A binder for this site on a TerB family tellurite resistance protein from Azospirillum faces a mixed surface. Nonpolar helical side chains lie among acidic and basic ones, bordered by loops with exposed backbone groups. The problem is to cover the greasy parts without burying polar groups that have no partner.

Target sequence: MANIDDTPNTASNIGPNEDEAQAVAAGCALLATVEDADPGTVRERLRALLSAANLPPDTLDEAARAFDGHTRHIQDDPTAGEADAMGLLRQVKGDVNAAKRTMETCRDAADGNGGLSPAQAAMARKLCESLNLSPTQFGL

Starting 74-residue minibinder: SMSPLELIDFVLKVLLRRVRAGGPSLTARQFLQKLFRESVAGVAESQDMSDEERAEQIRELEERIAEAEAELAQ

Structure prediction before any mutation:
Amino acid sequence: MANIDDTPNTASNIGPNEDEAQAVAAGCALLATVEDADPGTVRERLRALLSAANLPPDTLDEAARAFDGHTRHIQDDPTAGEADAMGLLRQVKGDVNAAKRTMETCRDAADGNGGLSPAQAAMARKLCESLNLSPTQFGL
Amino acid sequence: SMSPLELIDFVLKVLLRRVRAGGPSLTARQFLQKLFRESVAGVAESQDMSDEERAEQIRELEERIAEAEAELAQ
């Protein structure tokens, strides 16, 4: 049963808030473009996680488009693409709970079944550093 | 692309991780039920399956969702 009475409806802890979707897309793109990663699979998981957070359809579409744009930019110009994606990711740095939700979502999108590859784990630690988060709280 | 069962399994893994870390179990169950309903609707509308194949796929989805709900209730 949904929490519909006069108790405040808390945002789902399953995924990010709407204003975090662009940062999540950027972080997912960074994790999807490391060696041996599969951007298509990360994209499917990203969409599933944003749907799980009950984000509006337009927000899901915009996040998927942003993911695709970051992925292409990183593939075309790794230095500039990584810097741009990291810059967007850092927009959530000022709110530790937003940063944690963002990092959890990115980790989950990249970690399908058997954990992160070594390259993904290394990039995930870079995401944590950019967000001023301890990697150990995400199993890194 | 992921099959409906694979998608349910991926989402369940994430929901269990979140609930075990202190997230709200009711919200996780509501999303799992939403995902189940959408998956069943997709199977029911598929033109690639016989009636018997659709029924079997829906039975598998029902079985998997019941297991997933039991795991989330822990």

All structures and outcomes here are computed, not measured in an assay. Each design mutates the template, meaning the best binder so far, and is compared with it.

## Design 1: position 23

Q: What is the expected binding outcome of mutating glycine 23 to methionine?

A: Probably improved binding, so this becomes the template. Gly23, in a binder loop, has no steady target contact, while Met23 brushes target Ala11, Asn13 and Ile14. Binder Ser1 and Lys34 gain hydrogen bonds to target Glu44 and the Ser51 backbone, respectively, so the benefit may be partly indirect.

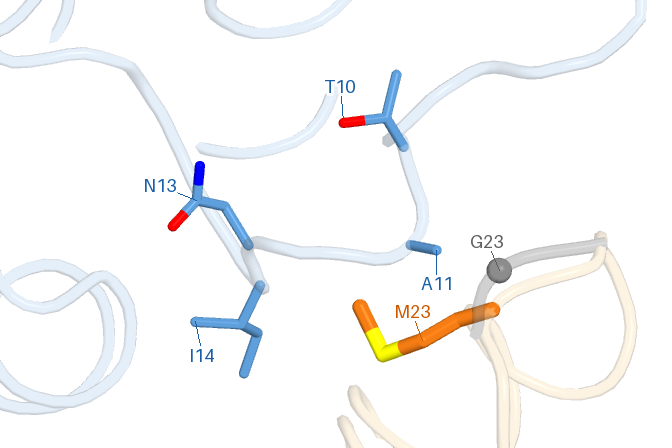
Glycine 23 to methionine near target Ala11, Asn13 and Ile14, with the old residue gray, the new one orange and the target's residues blue. The close-ups each come from a single predicted structure, whose polar contacts are dashed; some don't hold up in repeat predictions, and the text doesn't count them.

## Design 2: position 68

Q: Is the alanine 68 to glycine variant predicted to bind worse than the template?

A: No, it is about equivalent, and the template stays. Neither residue makes steady target contact from the binder's third helix, which probably explains the tolerance.

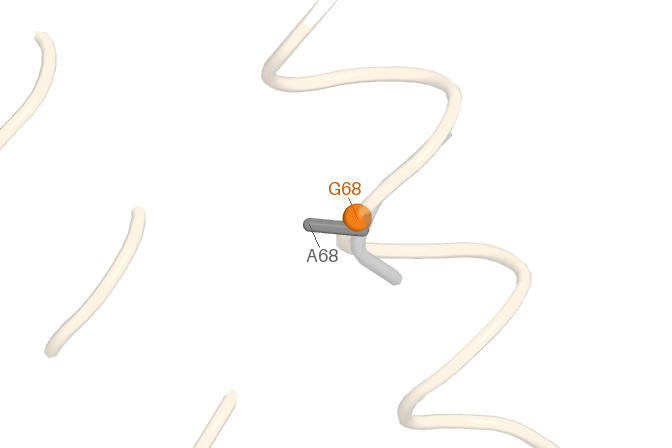
Alanine 68 to glycine, with no target residue close enough to draw.

## Design 3: position 10

Q: Would mutating phenylalanine 10 to tyrosine strengthen the binder's modelled grip?

A: No, it weakens the predicted grip and is set aside. Phe10, in the binder's first helix, rests against target Arg45, Leu49 and Asp108. Tyr10 keeps Arg45 and Leu49 but trades the Asp108 packing for a hydrogen bond to that residue's backbone. The bond may not repay the cost of fitting a hydroxyl here.

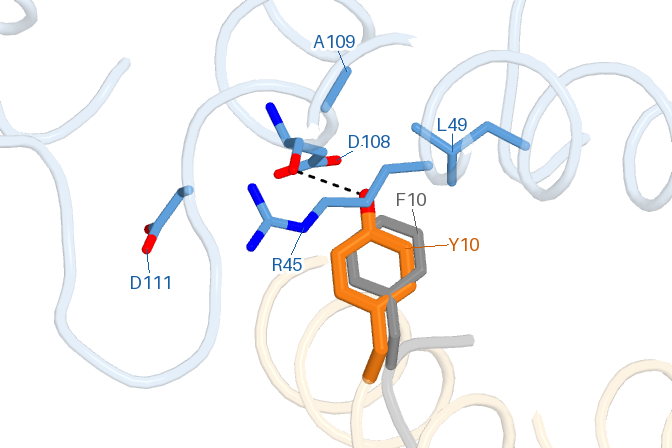
Phenylalanine 10 to tyrosine among target Arg45, Leu49 and Asp108.

## Design 4: position 23

Q: How is binding expected to respond to mutating methionine 23 to alanine?

A: It is probably about unchanged, and Met23 stays. Of methionine's light contacts, alanine keeps only target Ile14, which binder Thr27 now also meets. A long side chain seems unnecessary; replacing flexible glycine may be what helps this loop.

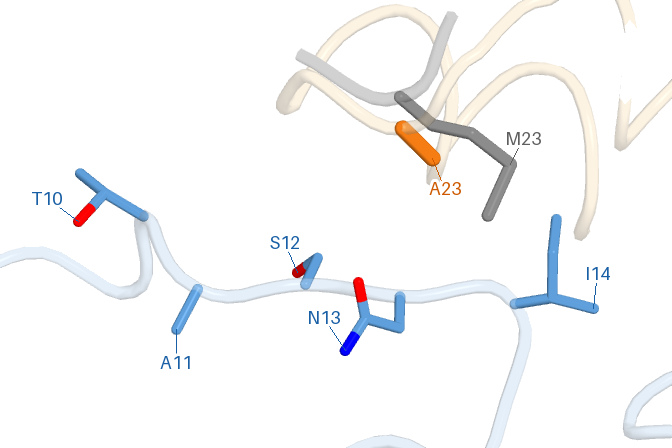
Methionine 23 to alanine beside target Ala11, Asn13 and Ile14.

## Design 5: position 17

Q: Is the arginine 17 to phenylalanine variant a poorer predicted binder than the template?

A: Yes, it is worse and is dropped. From the first helix, Arg17 forms salt bridges with target Asp108 and Asp111, despite lying against the like-charged Arg107. Phe17 only grazes Arg107. Losing the charge pairing probably outweighs any relief from repulsion.

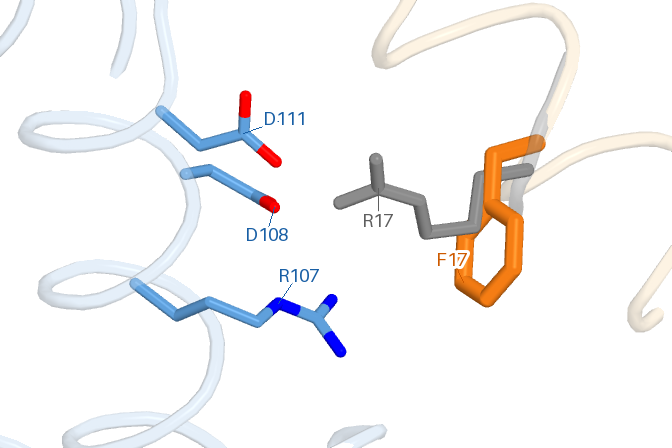
Arginine 17 to phenylalanine near target Arg107, Asp108 and Asp111.

## Design 6: position 2

Q: Would mutating methionine 2 to isoleucine tighten the predicted hold on the target?

A: No, predicted binding stays roughly where it was, and so does the template. Met2, in the binder's N-terminal loop, leans on target Glu44 and Arg45 and hydrogen-bonds to Glu44 through its backbone. Ile2 keeps only the Glu44 packing, and binder Ser1 loses its bond to that residue. These peripheral contacts appear dispensable.

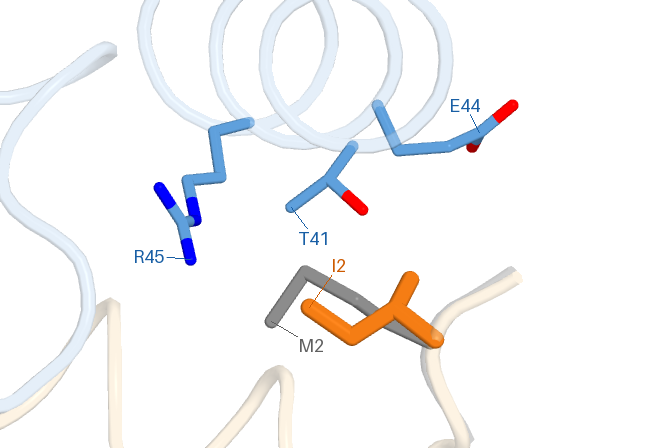
Methionine 2 to isoleucine beside target Thr41, Glu44 and Arg45.

## Design 7: position 31

Q: What binding outcome is expected from mutating phenylalanine 31 to alanine?

A: Probably much improved binding, making this the template. Phe31, in the binder's second helix, contacts target Ile14 and Ala52, whereas Ala31 meets only Ala52. The binder shifts position, and its Ala21 backbone gains a hydrogen bond to target Asn13. The bulky ring may have been preventing a better fit.

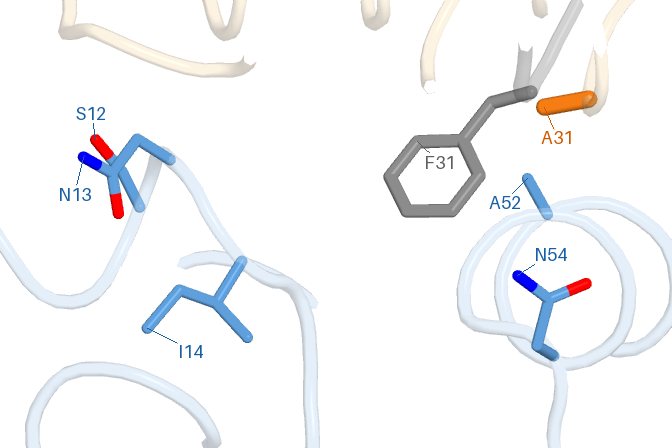
Phenylalanine 31 to alanine near target Asn13, Ile14 and Ala52.

## Design 8: position 14

Q: Is the valine 14 to tyrosine variant expected to bind less well than the template?

A: Yes, it is worse, so valine stays. Val14, in the first helix, nestles against target Leu49 and Asp108; Tyr14 contacts Leu49 and Ala52 instead. Binder Lys13 loses its hydrogen bonds to the target's Asp111 and Gly112 backbone, and binder Ala21 its bond to target Asn13. The ring is plausibly too large for this space.

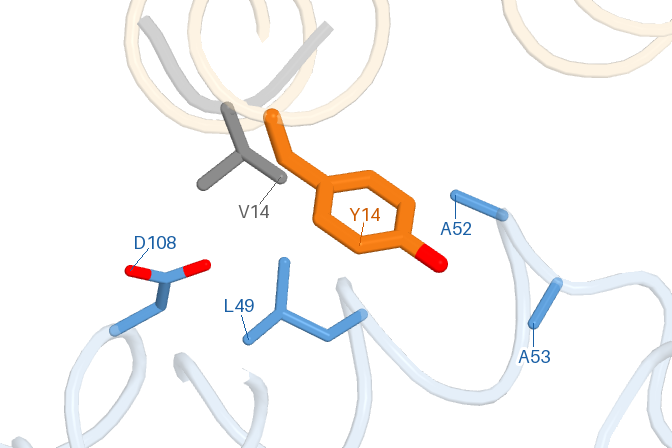
Valine 14 to tyrosine among target Leu49, Ala52 and Asp108.

## Design 9: position 10

Q: With Ala31 in the template, would mutating phenylalanine 10 to tyrosine strengthen the modelled grip?

A: No, it greatly weakens the predicted grip and is discarded. Tyr10 retains target Arg45 and Leu49 but exchanges packing against Asp108 for hydrogen bonds to the Asp108 and Ala109 backbone. Binder Lys13 loses its bond to the target's Asp111 backbone. Again, the site seems to prefer an unadorned ring.

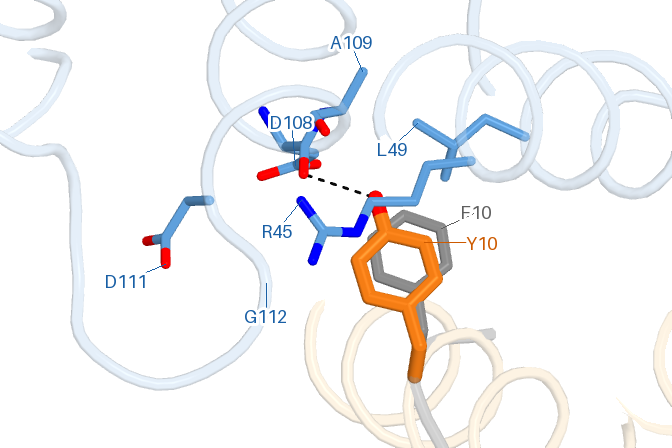
Phenylalanine 10 to tyrosine among target Arg45, Leu49, Asp108 and Ala109.

## Design 10: position 13

Q: What is the expected effect on binding of mutating lysine 13 to tyrosine?

A: Probably diminished binding, so lysine stays. From the first helix, Lys13 forms a salt bridge with target Asp111 and hydrogen-bonds to the Asp111 and Gly112 backbone. Tyr13 hydrogen-bonds to Asp111 and lies against it and Asn113, but carries no charge. That loss may outweigh the new contacts binder Leu15 and Arg18 make with target Ile14.

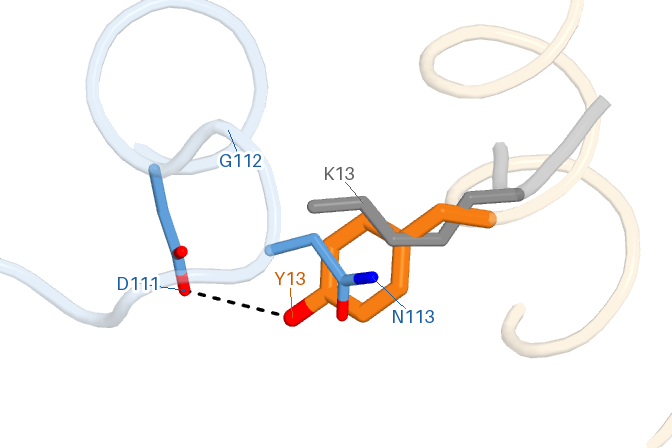
Lysine 13 to tyrosine beside target Asp111, Gly112 and Asn113.

## Design 11: position 17

Q: On the Ala31 template, is the arginine 17 to phenylalanine variant predicted to bind worse?

A: Yes, it is worse and is not kept. Arg17 pairs with target Asp108, while Phe17 finds no steady partner. Hydrogen bonds from binder Lys13 and Ala21 also disappear. The lost salt bridge is again a likely cause.

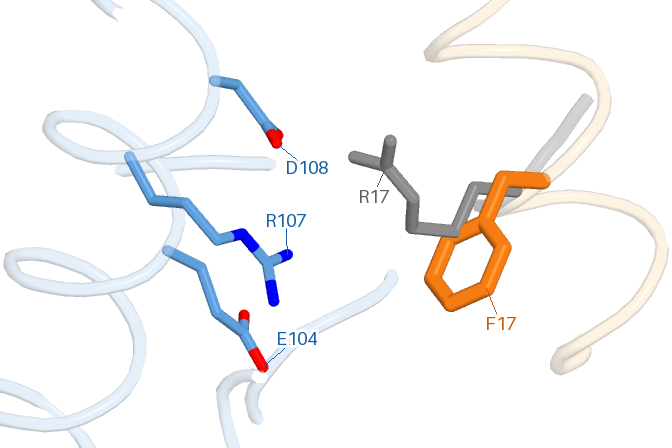
Arginine 17 to phenylalanine near target Glu104, Arg107 and Asp108.

## Design 12: position 38

Q: Would mutating glutamate 38 to aspartate strengthen predicted binding?

A: Yes, it strengthens predicted binding and becomes the template. Either acid hydrogen-bonds from the second helix to target Ser51. With aspartate, binder Val11 meets target Ala48, binder Leu15 meets target Ile14, and binder Arg18 bonds to that isoleucine's backbone, although binder Ala21 loses its bond to target Asn13. The shorter side chain may let the first helix settle closer.

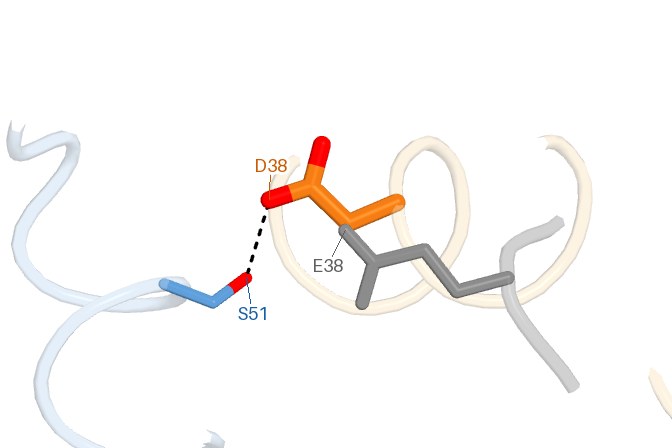
Glutamate 38 to aspartate beside target Ser51.

## Design 13: position 34

Q: What is the expected binding outcome of mutating lysine 34 to glutamate?

A: Probably little change, and the template stands. Lys34, in the second helix, hydrogen-bonds to the target's Ser51 backbone and touches Asn54. Glu34 rests against Ala52 and Asn54, while binder Asp38 trades its Ser51 hydrogen bond for simple contact. Neither lysine nor glutamate forms a salt bridge with the target, which may explain why reversing the charge is tolerated.

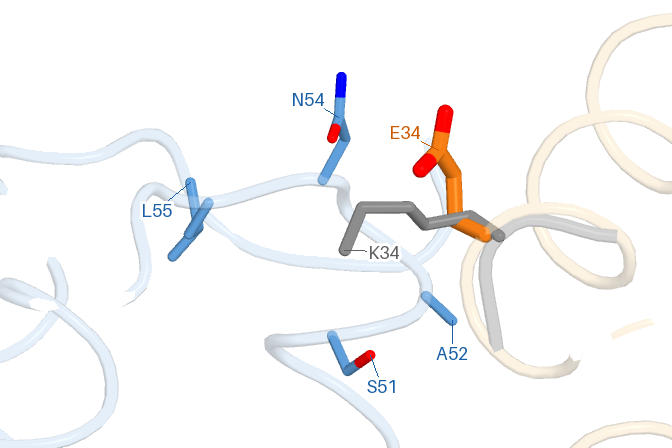
Lysine 34 to glutamate near target Ser51, Ala52 and Asn54.

## Design 14: position 10

Q: Is the phenylalanine 10 to leucine variant a weaker predicted binder than the template?

A: Yes, it is far worse and is dropped. Phe10 spans target Arg45, Leu49, Asp108 and Gly112, but Leu10 reaches only Arg45 and Leu49. Together with the tyrosine results, this suggests a pocket that needs the ring's reach as well as its nonpolar character.

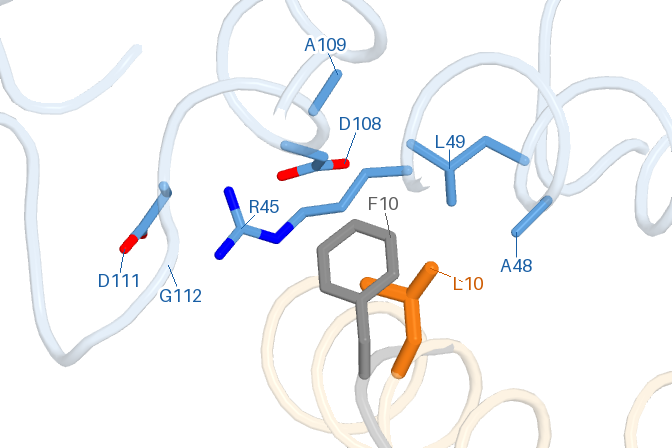
Phenylalanine 10 to leucine among target Arg45, Leu49, Asp108 and Gly112.

## Design 15: position 11

Q: Would mutating valine 11 to alanine firm up the modelled grip?

A: No, it sharply weakens the predicted grip, so valine stays. Val11, in the first helix, covers target Ala48, while the binder's Ala11 has no steady contact. Binder Leu7 also leaves Ala48, and binder Arg18 loses a salt bridge with target Glu104. Trimming valine probably opens a gap that loosens its neighbors.

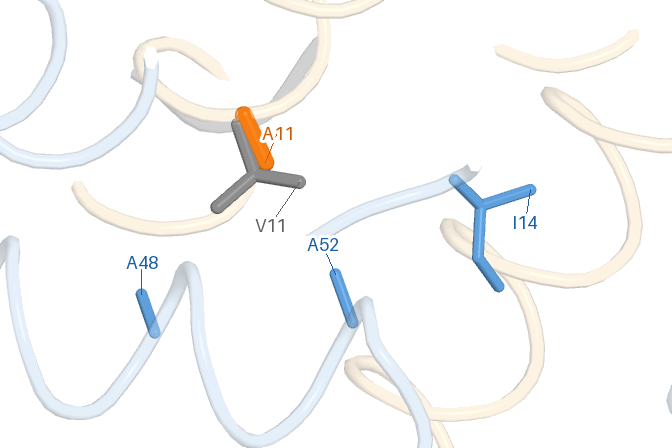
Valine 11 to alanine near target Ile14, Ala48 and Ala52.

## Design 16: position 7

Q: How is binding expected to change on mutating leucine 7 to methionine?

A: It is probably diminished, and leucine is retained. Leu7, in the first helix, contacts target Glu44 and Ala48; Met7 keeps only Ala48, which binder Leu35 no longer touches. Branched leucine may fill this space better than flexible methionine.

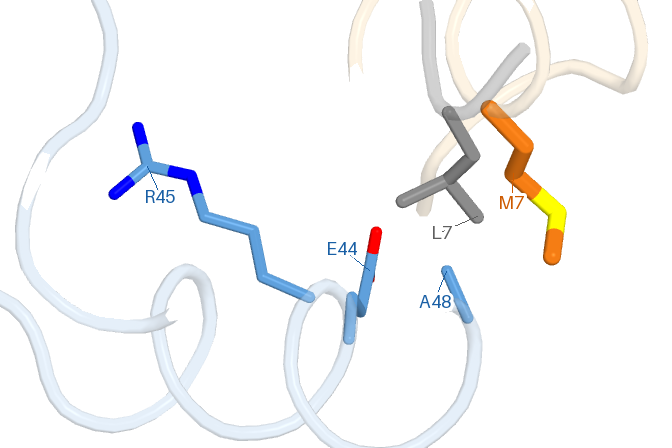
Leucine 7 to methionine beside target Glu44, Arg45 and Ala48.

## Design 17: positions 17 and 24

Q: Is the variant combining arginine 17 to glutamate with proline 24 to methionine predicted to bind worse than the template?

A: Yes, it is far worse, and both mutations are dropped. Glu17 replaces the salt bridge to target Asp108 with a like-charge encounter. In the binder's loop, Pro24 rests on target Ala11, which Met24 merely skims. Repulsion would fit the earlier results at position 17, but the two mutations' effects cannot be separated.

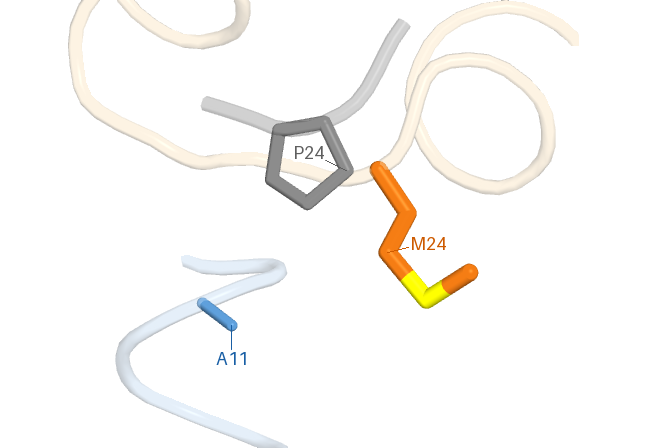
Proline 24 to methionine beside target Ala11.

## Design 18: positions 2 and 54

Q: Would mutating methionine 2 to valine and arginine 54 to lysine strengthen the predicted grip?

A: Yes, the pair strengthens predicted binding, and both are kept. Met2 contacts target Thr41 and Arg45, whereas Val2 contacts Thr41 and Glu44, and binder Leu7 picks up Arg45. Position 54, in the binder's third helix, makes no steady target contact with either side chain. The contacts offer no clear explanation, and neither mutation can be credited alone.

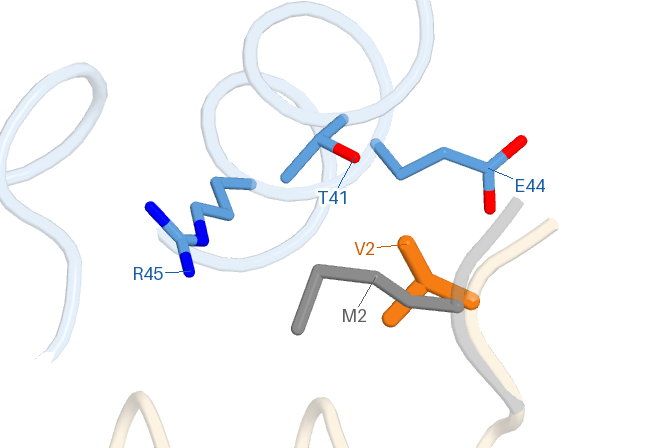
Methionine 2 to valine near target Thr41, Glu44 and Arg45.

## What the predictions favor

Design 18 is the best overall, with a confidently modelled interface and far better predicted binding than the start. It carries Val2, Met23, Ala31, Asp38 and Lys54.

Final sequence: SVSPLELIDFVLKVLLRRVRAGMPSLTARQALQKLFRDSVAGVAESQDMSDEEKAEQIRELEERIAEAEAELAQ

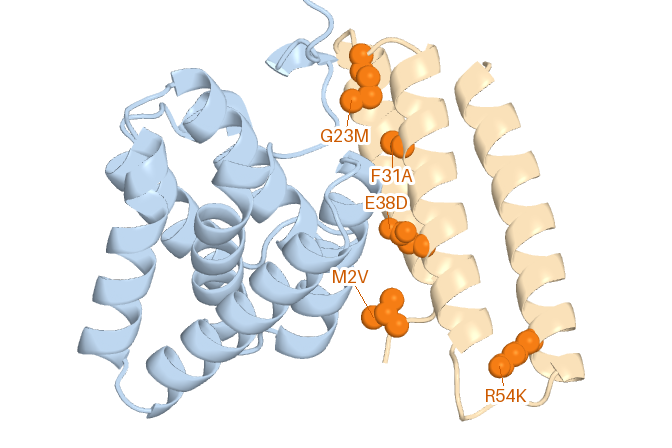
The final complex, with the target pale blue, the binder pale orange and side chains that differ from the start as orange spheres.

The binder's first helix carries most of the interface. The predictions favor closely fitted nonpolar side chains there: Leu7 and Val11 over target Ala48, and Phe10 and Val14 against target Leu49 and Asp108. Beside them, they favor positive charge, with Lys13 reaching the target's Gly112 backbone, Arg17 pairing with target Asp108, and Arg18 with target Glu104 and Asp108.

On the second helix, they favor small Ala31 against target Ala52 and short Asp38 at target Ser51. There is more latitude at binder positions 2, 34 and 68, and alanine serves about as well as methionine at 23.

The predictions argue against tyrosine or leucine at binder position 10, methionine at 7, alanine at 11, bulky rings at 14 or 31, and giving up the positive charge at 13 or 17.